A glutamate set among aromatic side chains distinguished the site on the target, an MmcQ/YjbR family DNA-binding protein from Erysipelothrix. All structures and outcomes described here came from computational prediction, and none from experiment.

The target sequence was: MSPQAVKALCESFPSARFEFKIEWETEVAFVADKLFALHGFDKENYRILTLKAKPEDGEYLRQNYESIITAGYHMNKRHWISIRLDEIHDDGLVQQLALNSYNLIADKLPRRIRETL

The binder, a nanobody numbered sequentially along its chain, began as: QVQLQESGGGLVQPGGSLRLSCAASGFFISYPYMYWVRQAPEKGLEWVSTIHTRSDLTYYKDSVKGRFTVSRDNAKNTLYLQMNSLKPEDAAQYYCARIPEPSFGTPPEFYRGQGTQVTVSS

Structure prediction before any mutation:
Amino acid sequence: MSPQAVKALCESFPSARFEFKIEWETEVAFVADKLFALHGFDKENYRILTLKAKPEDGEYLRQNYESIITAGYHMNKRHWISIRLDEIHDDGLVQQLALNSYNLIADKLPRRIRETL
Amino acid sequence: QVQLQESGGGLVQPGGSLRLSCAASGFFISYPYMYWVRQAPEKGLEWVSTIHTRSDLTYYKDSVKGRFTVSRDNAKNTLYLQMNSLKPEDAAQYYCARIPEPSFGTPPEFYRGQGTQVTVSS
């Protein structure tokens, strides 16, 4: 998935915003003030998309995509995963995981805010 | 070690244009991002723009959006900043840069060249 495709995907969700955080050298996606995706590079210079996932789903993904999906880079290692976008070769899976991350974050927003999405 | 050399600065009137160049001694495609930053007298470094080295994604400080355009020629290993509609507040030493060790929660440390001076005077 190209960097432009990542931006388009993240911006496709209701009320989502996408911006570059220079302090982190990382593109970030958020709904209201909550992060749901981070697009950047790990220490080994692999291009990664970091997404929220349920802990059991993250464990399954890391086991089944060893070295391609890892624990969230600079994020909570139990609740976040990092996907090496140039290694995964499955844009449909990436799109599904991004939607799931958005929903996990959006569903925890206060009802008043969720009704404005 | 990559070396960065900026050029193309000079004196312009308000509303004028300049095109800055940054020659890199290595392939800057090995870095994920390249930056333009600037420093006015007695001020700190200010971020101006970011370009992704392997895509068309660019980012700008709000005060320069629509006036400045960052671009690259990977074959020539060169970064450009086209500056249009220049204002007195744009006067500064301009640098192309990279961040060798990005860190969360702190201001980045830029690796940069010697810079090129942009002066805007009526």

That glutamate, Glu25, lay on a target strand and met binder residues Tyr33, Tyr35, Ile99 and Pro102. The binder's CDR1 and CDR2 loops covered target Phe20 and Phe41, while CDR3 reached target Trp24 and His74. Each trial was compared with the template, the best design up to that point.

In trial 1, S55V/E101S left the ranking essentially unchanged. The CDR2 serine had rested against target Pro3, whereas the valine only grazed Phe41. Binder position 101 made no lasting contact in either form, and neither mutation was kept.

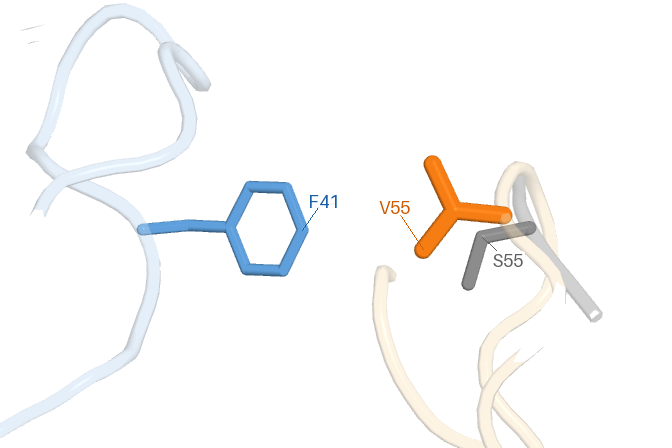
S55V near target Phe41, with the old binder overlaid on the new pose, the old side chain gray, the new orange and target residues blue. Only one of the repeated predictions is pictured each time, with dashes for its possible hydrogen bonds; some don't hold up in repeat predictions, and the text doesn't count them.

Trial 2, I99P/F104M, ranked lower. In the template's CDR3, Ile99 lay against target Glu25, and Phe104 against Trp24 and His74. The variant could not be placed reliably, so a loop distorted by proline and lost aromatic packing both remained conjectures.

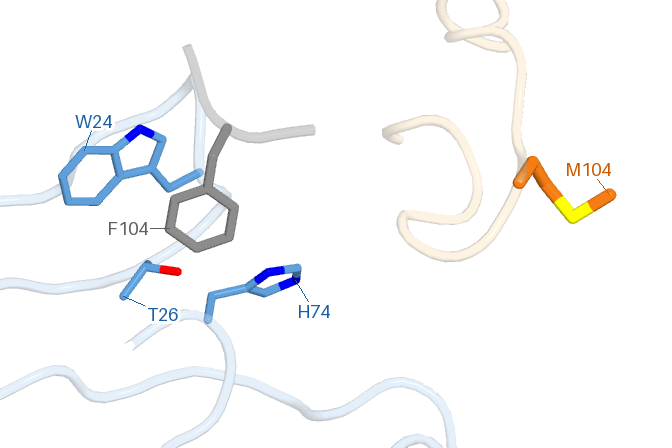
F104M overlaid on the earlier pose, with target Trp24, Thr26 and His74.

With H52W in trial 3, predicted affinity stayed about level. The CDR2 histidine had only brushed target Pro3 and Phe41; the larger tryptophan settled against both and reached Arg47. Binder Leu57 lost target Gln4, possibly offsetting the gain, and the histidine stayed.

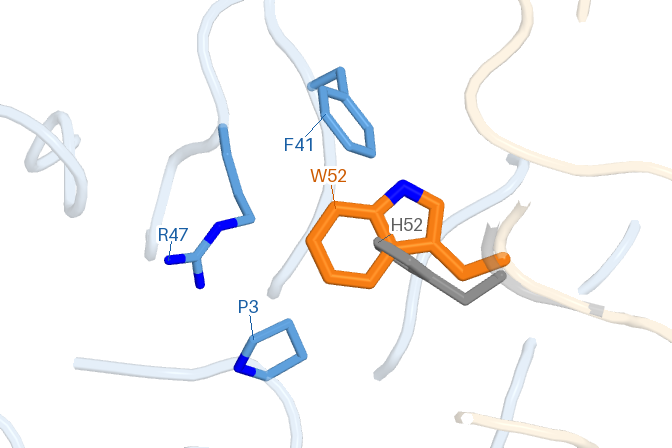
H52W with target Pro3, Phe41 and Arg47.

Trial 4, I29S, came out ahead in the prediction and became the template. Neither isoleucine nor serine at this CDR1 position touched the target consistently, so the contacts did not explain the improvement.

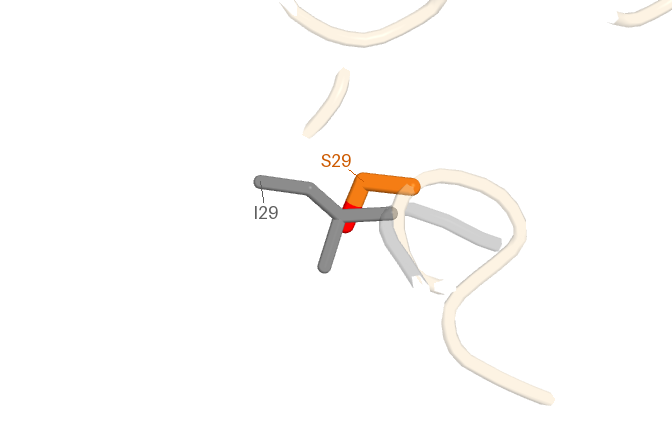
I29S, with no target residue near enough to draw.

Predicted binding was weaker for S55V/T58E in trial 5. Val55 kept the contact with target Pro3 and added Gln4, while binder position 58 stayed clear of the target. Binder Tyr33 lost its packing against target Phe41, a possible cost that could not be assigned to either mutation.

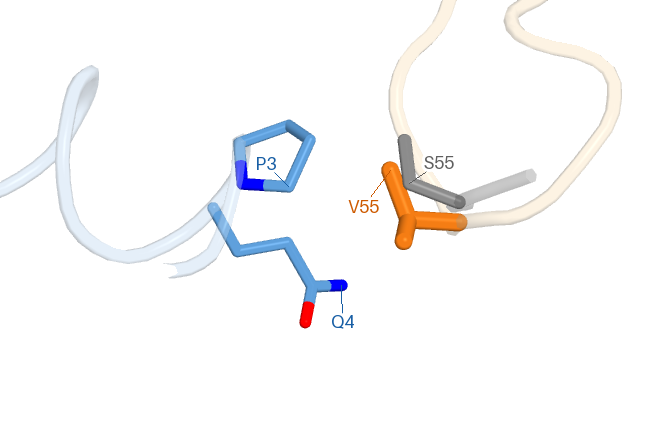
S55V with target Pro3 and Gln4.

In trial 6, P32R/S55V increased predicted affinity, and both mutations were carried forward. Like the proline before it, Arg32 in CDR1 lay against target Phe41, but its long, polar side chain also hydrogen-bonded to Asn45 and the backbone of Asp42. Val55 left target Pro3 and skimmed Phe41, while binder Gly105 gained a backbone hydrogen bond with target Glu23. The arginine seemed the likelier contributor, since earlier pairs containing S55V had not helped, but it was not tested alone.

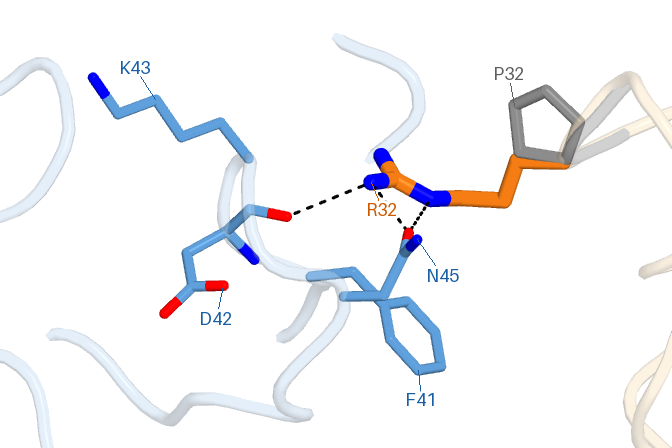
P32R with target Phe41, Asp42, Lys43 and Asn45, the old binder overlaid on the new pose.

Trial 7, Y59R/P108H, ranked far lower. Tyr59 in CDR2 had lain across target Phe20 and Glu27, and Pro108 in CDR3 against Glu23. Although arginine might in principle pair with Glu27, no dependable pose emerged to show what either new side chain did.

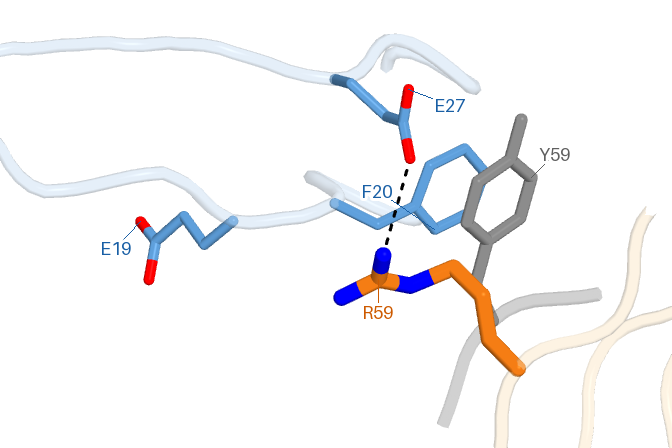
Y59R with target Glu19, Phe20 and Glu27.

H52M/R54L came out behind in the prediction in trial 8. Binder His52 had by then come to rest on target Phe41, but methionine met Pro3 instead, and Leu54 gave up the arginine's faint contact with target Asn45. Binder Arg32 also lost its bond to Asp42, and Leu57 left Phe41, suggesting a looser fit around that part of the target.

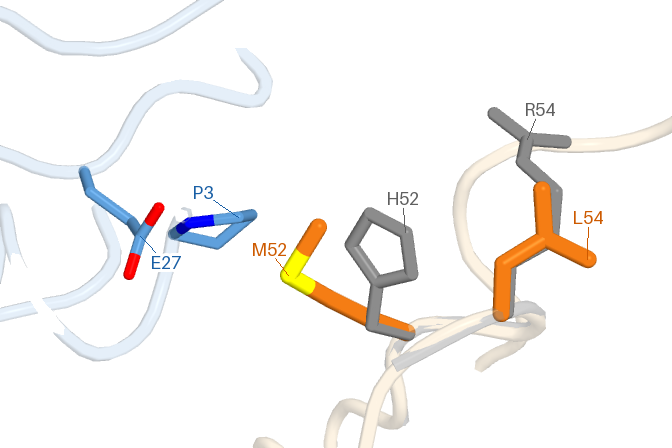
H52M/R54L with target Pro3 and Glu27, the old binder overlaid on the new pose.

In trial 9, Y33W/F104T sharply decreased predicted affinity. Trp33 retained target Glu25, bonded to its backbone and added Phe20. The small Thr104 kept only Trp24 of the target patch that phenylalanine had covered, which then included Leu38 and His74. Other CDR3 contacts with target Glu23 and Ile22 also disappeared, although either mutation could have been responsible.

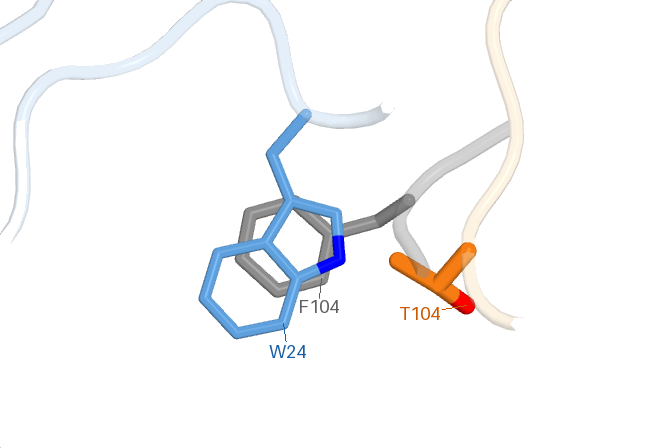
F104T with target Trp24, the old binder overlaid on the new pose.

Trial 10, Y59R/P108M, fell far behind in the prediction. It again removed the tyrosine from target Phe20 and Glu27 and the proline from Glu23, and again no credible pose resulted. The shared arginine was a suspect, but so was the loss of the rigid proline.

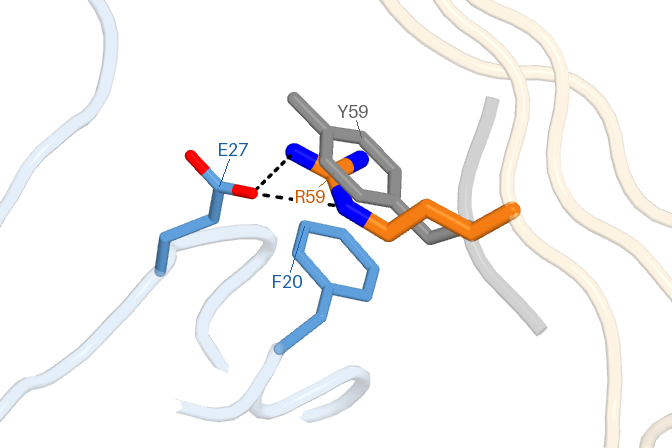
Y59R with target Phe20 and Glu27.

For R32S/F104I in trial 11, predicted binding was much weaker. Ser32, presumably too short, lost the hydrogen bonds to target Asp42 and Asn45 and scarcely reached Phe41. Ile104 held target Trp24 but not Leu38 or His74, so CDR1 and CDR3 both gave up contacts.

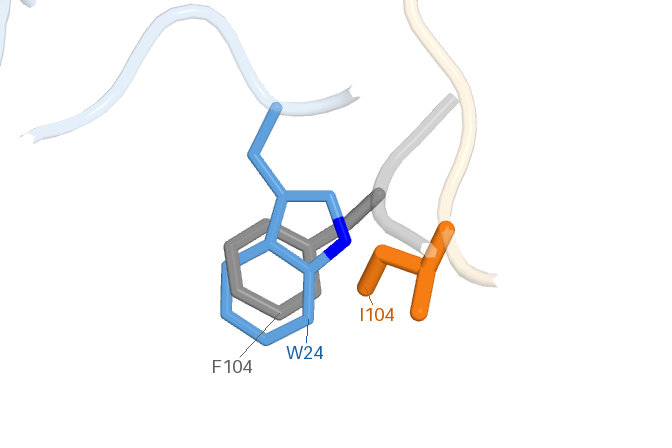
F104I with target Trp24, the old binder overlaid on the new pose.

Trial 12, T50I/T53I, ranked higher and became the template. In CDR2, Thr50 had touched target Phe20, and isoleucine extended that packing to Ile22, while position 53 made no stable contact before or after. Binder Tyr33 regained target Phe20 and Phe41, and Arg54 bonded to the backbone of target Asn45, although some framework and CDR3 contacts were lost. A better hydrophobic match at position 50 was plausible, but an indirect effect of Ile53 could not be excluded.

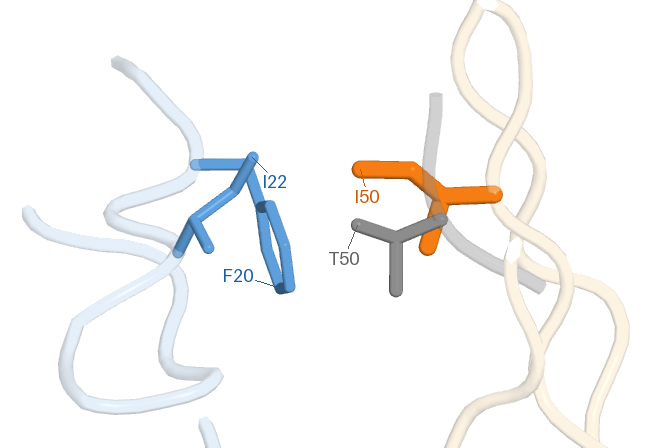
T50I with target Phe20 and Ile22.

Y33K, in trial 13, greatly decreased predicted affinity. The tyrosine had spanned target Phe20, Glu25 and Phe41, whereas lysine made only a salt bridge with Glu25. The pose shifted, and binder Tyr35 and Ile50 both lost target Ile22. A charge pair apparently could not replace the ring's broad packing.

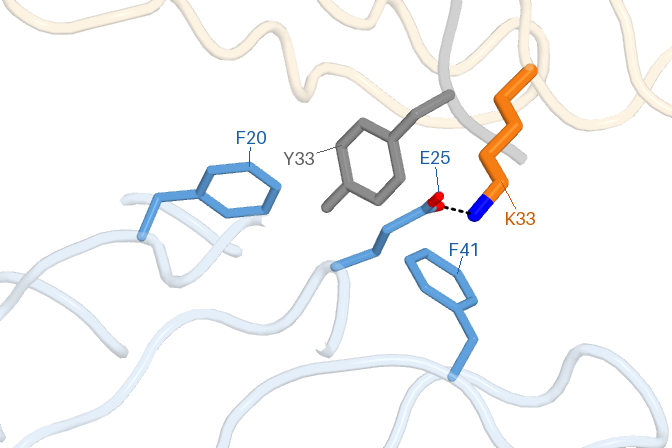
Y33K with target Phe20, Glu25 and Phe41.

Trial 14, Y33M/D56E, ranked far lower. Met33 kept target Phe20 and Glu25 but missed Phe41. In CDR2, Glu56 preserved the backbone hydrogen bond to target Gln4 but not the one made by the aspartate side chain. Binder Ile50 and Pro108 also lost target Ile22, suggesting that the more flexible replacements together fitted less closely.

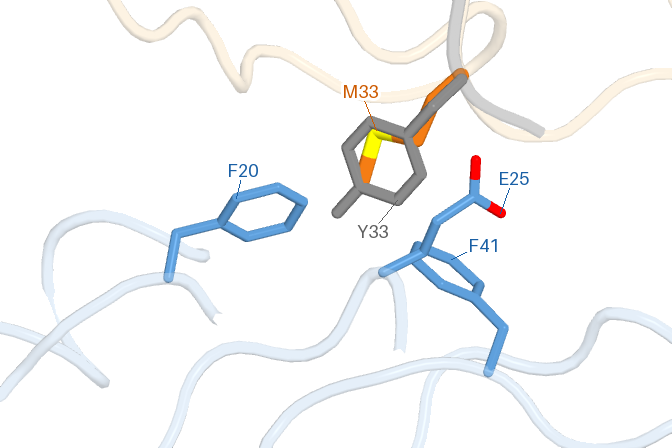
Y33M with target Phe20, Glu25 and Phe41.

In trial 15, P102G/F104Y came out roughly even in the prediction and was not adopted. Glycine gave up the proline's contact with target Glu25, while Tyr104 left Trp24 and His74 to lie against that glutamate and hydrogen-bond to it. The new interaction may have balanced those lost.

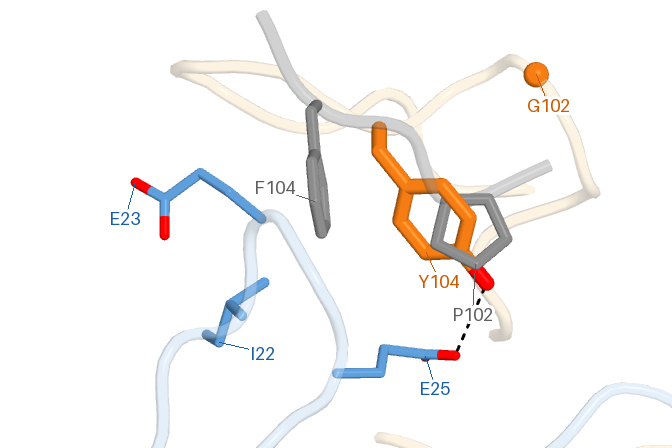
P102G/F104Y with target Ile22, Glu23 and Glu25, the old binder overlaid on the new pose.

Predicted binding was weaker with R32P/F104M in trial 16. The restored proline lost target Phe41, Asp42 and Asn45 and merely brushed Glu25. Met104 retained target Trp24 without His74, and the side chain of binder Asp56 lost its bond to target Gln4. The costs of the two mutations could not be separated.

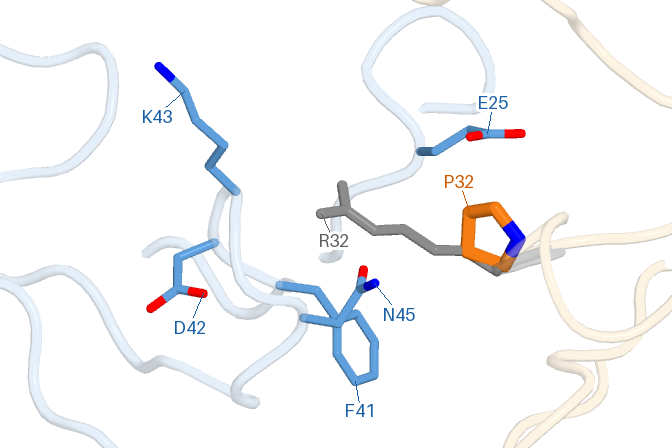
R32P with target Glu25, Phe41, Asp42, Lys43 and Asn45.

The best design was that of trial 12, carrying I29S/P32R/T50I/T53I/S55V. It ranked far higher than the starting nanobody, and its interface was predicted with confidence.

Its sequence was: QVQLQESGGGLVQPGGSLRLSCAASGFFSSYRYMYWVRQAPEKGLEWVSIIHIRVDLTYYKDSVKGRFTVSRDNAKNTLYLQMNSLKPEDAAQYYCARIPEPSFGTPPEFYRGQGTQVTVSS

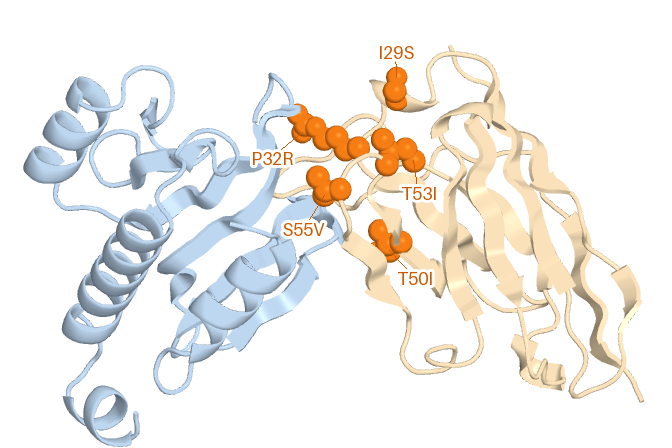
The final complex, with the target pale blue, the binder pale orange and the side chains changed from the start as orange spheres.

Overall, the predictions favored a binder that covered the target's hydrophobic Phe20, Ile22 and Phe41 while hydrogen-bonding to the polar groups around them. Binder Tyr33 had the most direct support: lysine alone was very costly, and pairs containing tryptophan or methionine also fared poorly. Paired mutations pointed to a long hydrogen-bond donor at binder position 32, reaching target Asp42 and Asn45, and a branched hydrophobic residue at 50, against Phe20 and Ile22. At 104 they favored an aromatic ring, since only the pair containing tyrosine held level with phenylalanine. They argued against replacing binder Tyr59 and Pro108 together, and against trading aromatic packing for a salt bridge to target Glu25.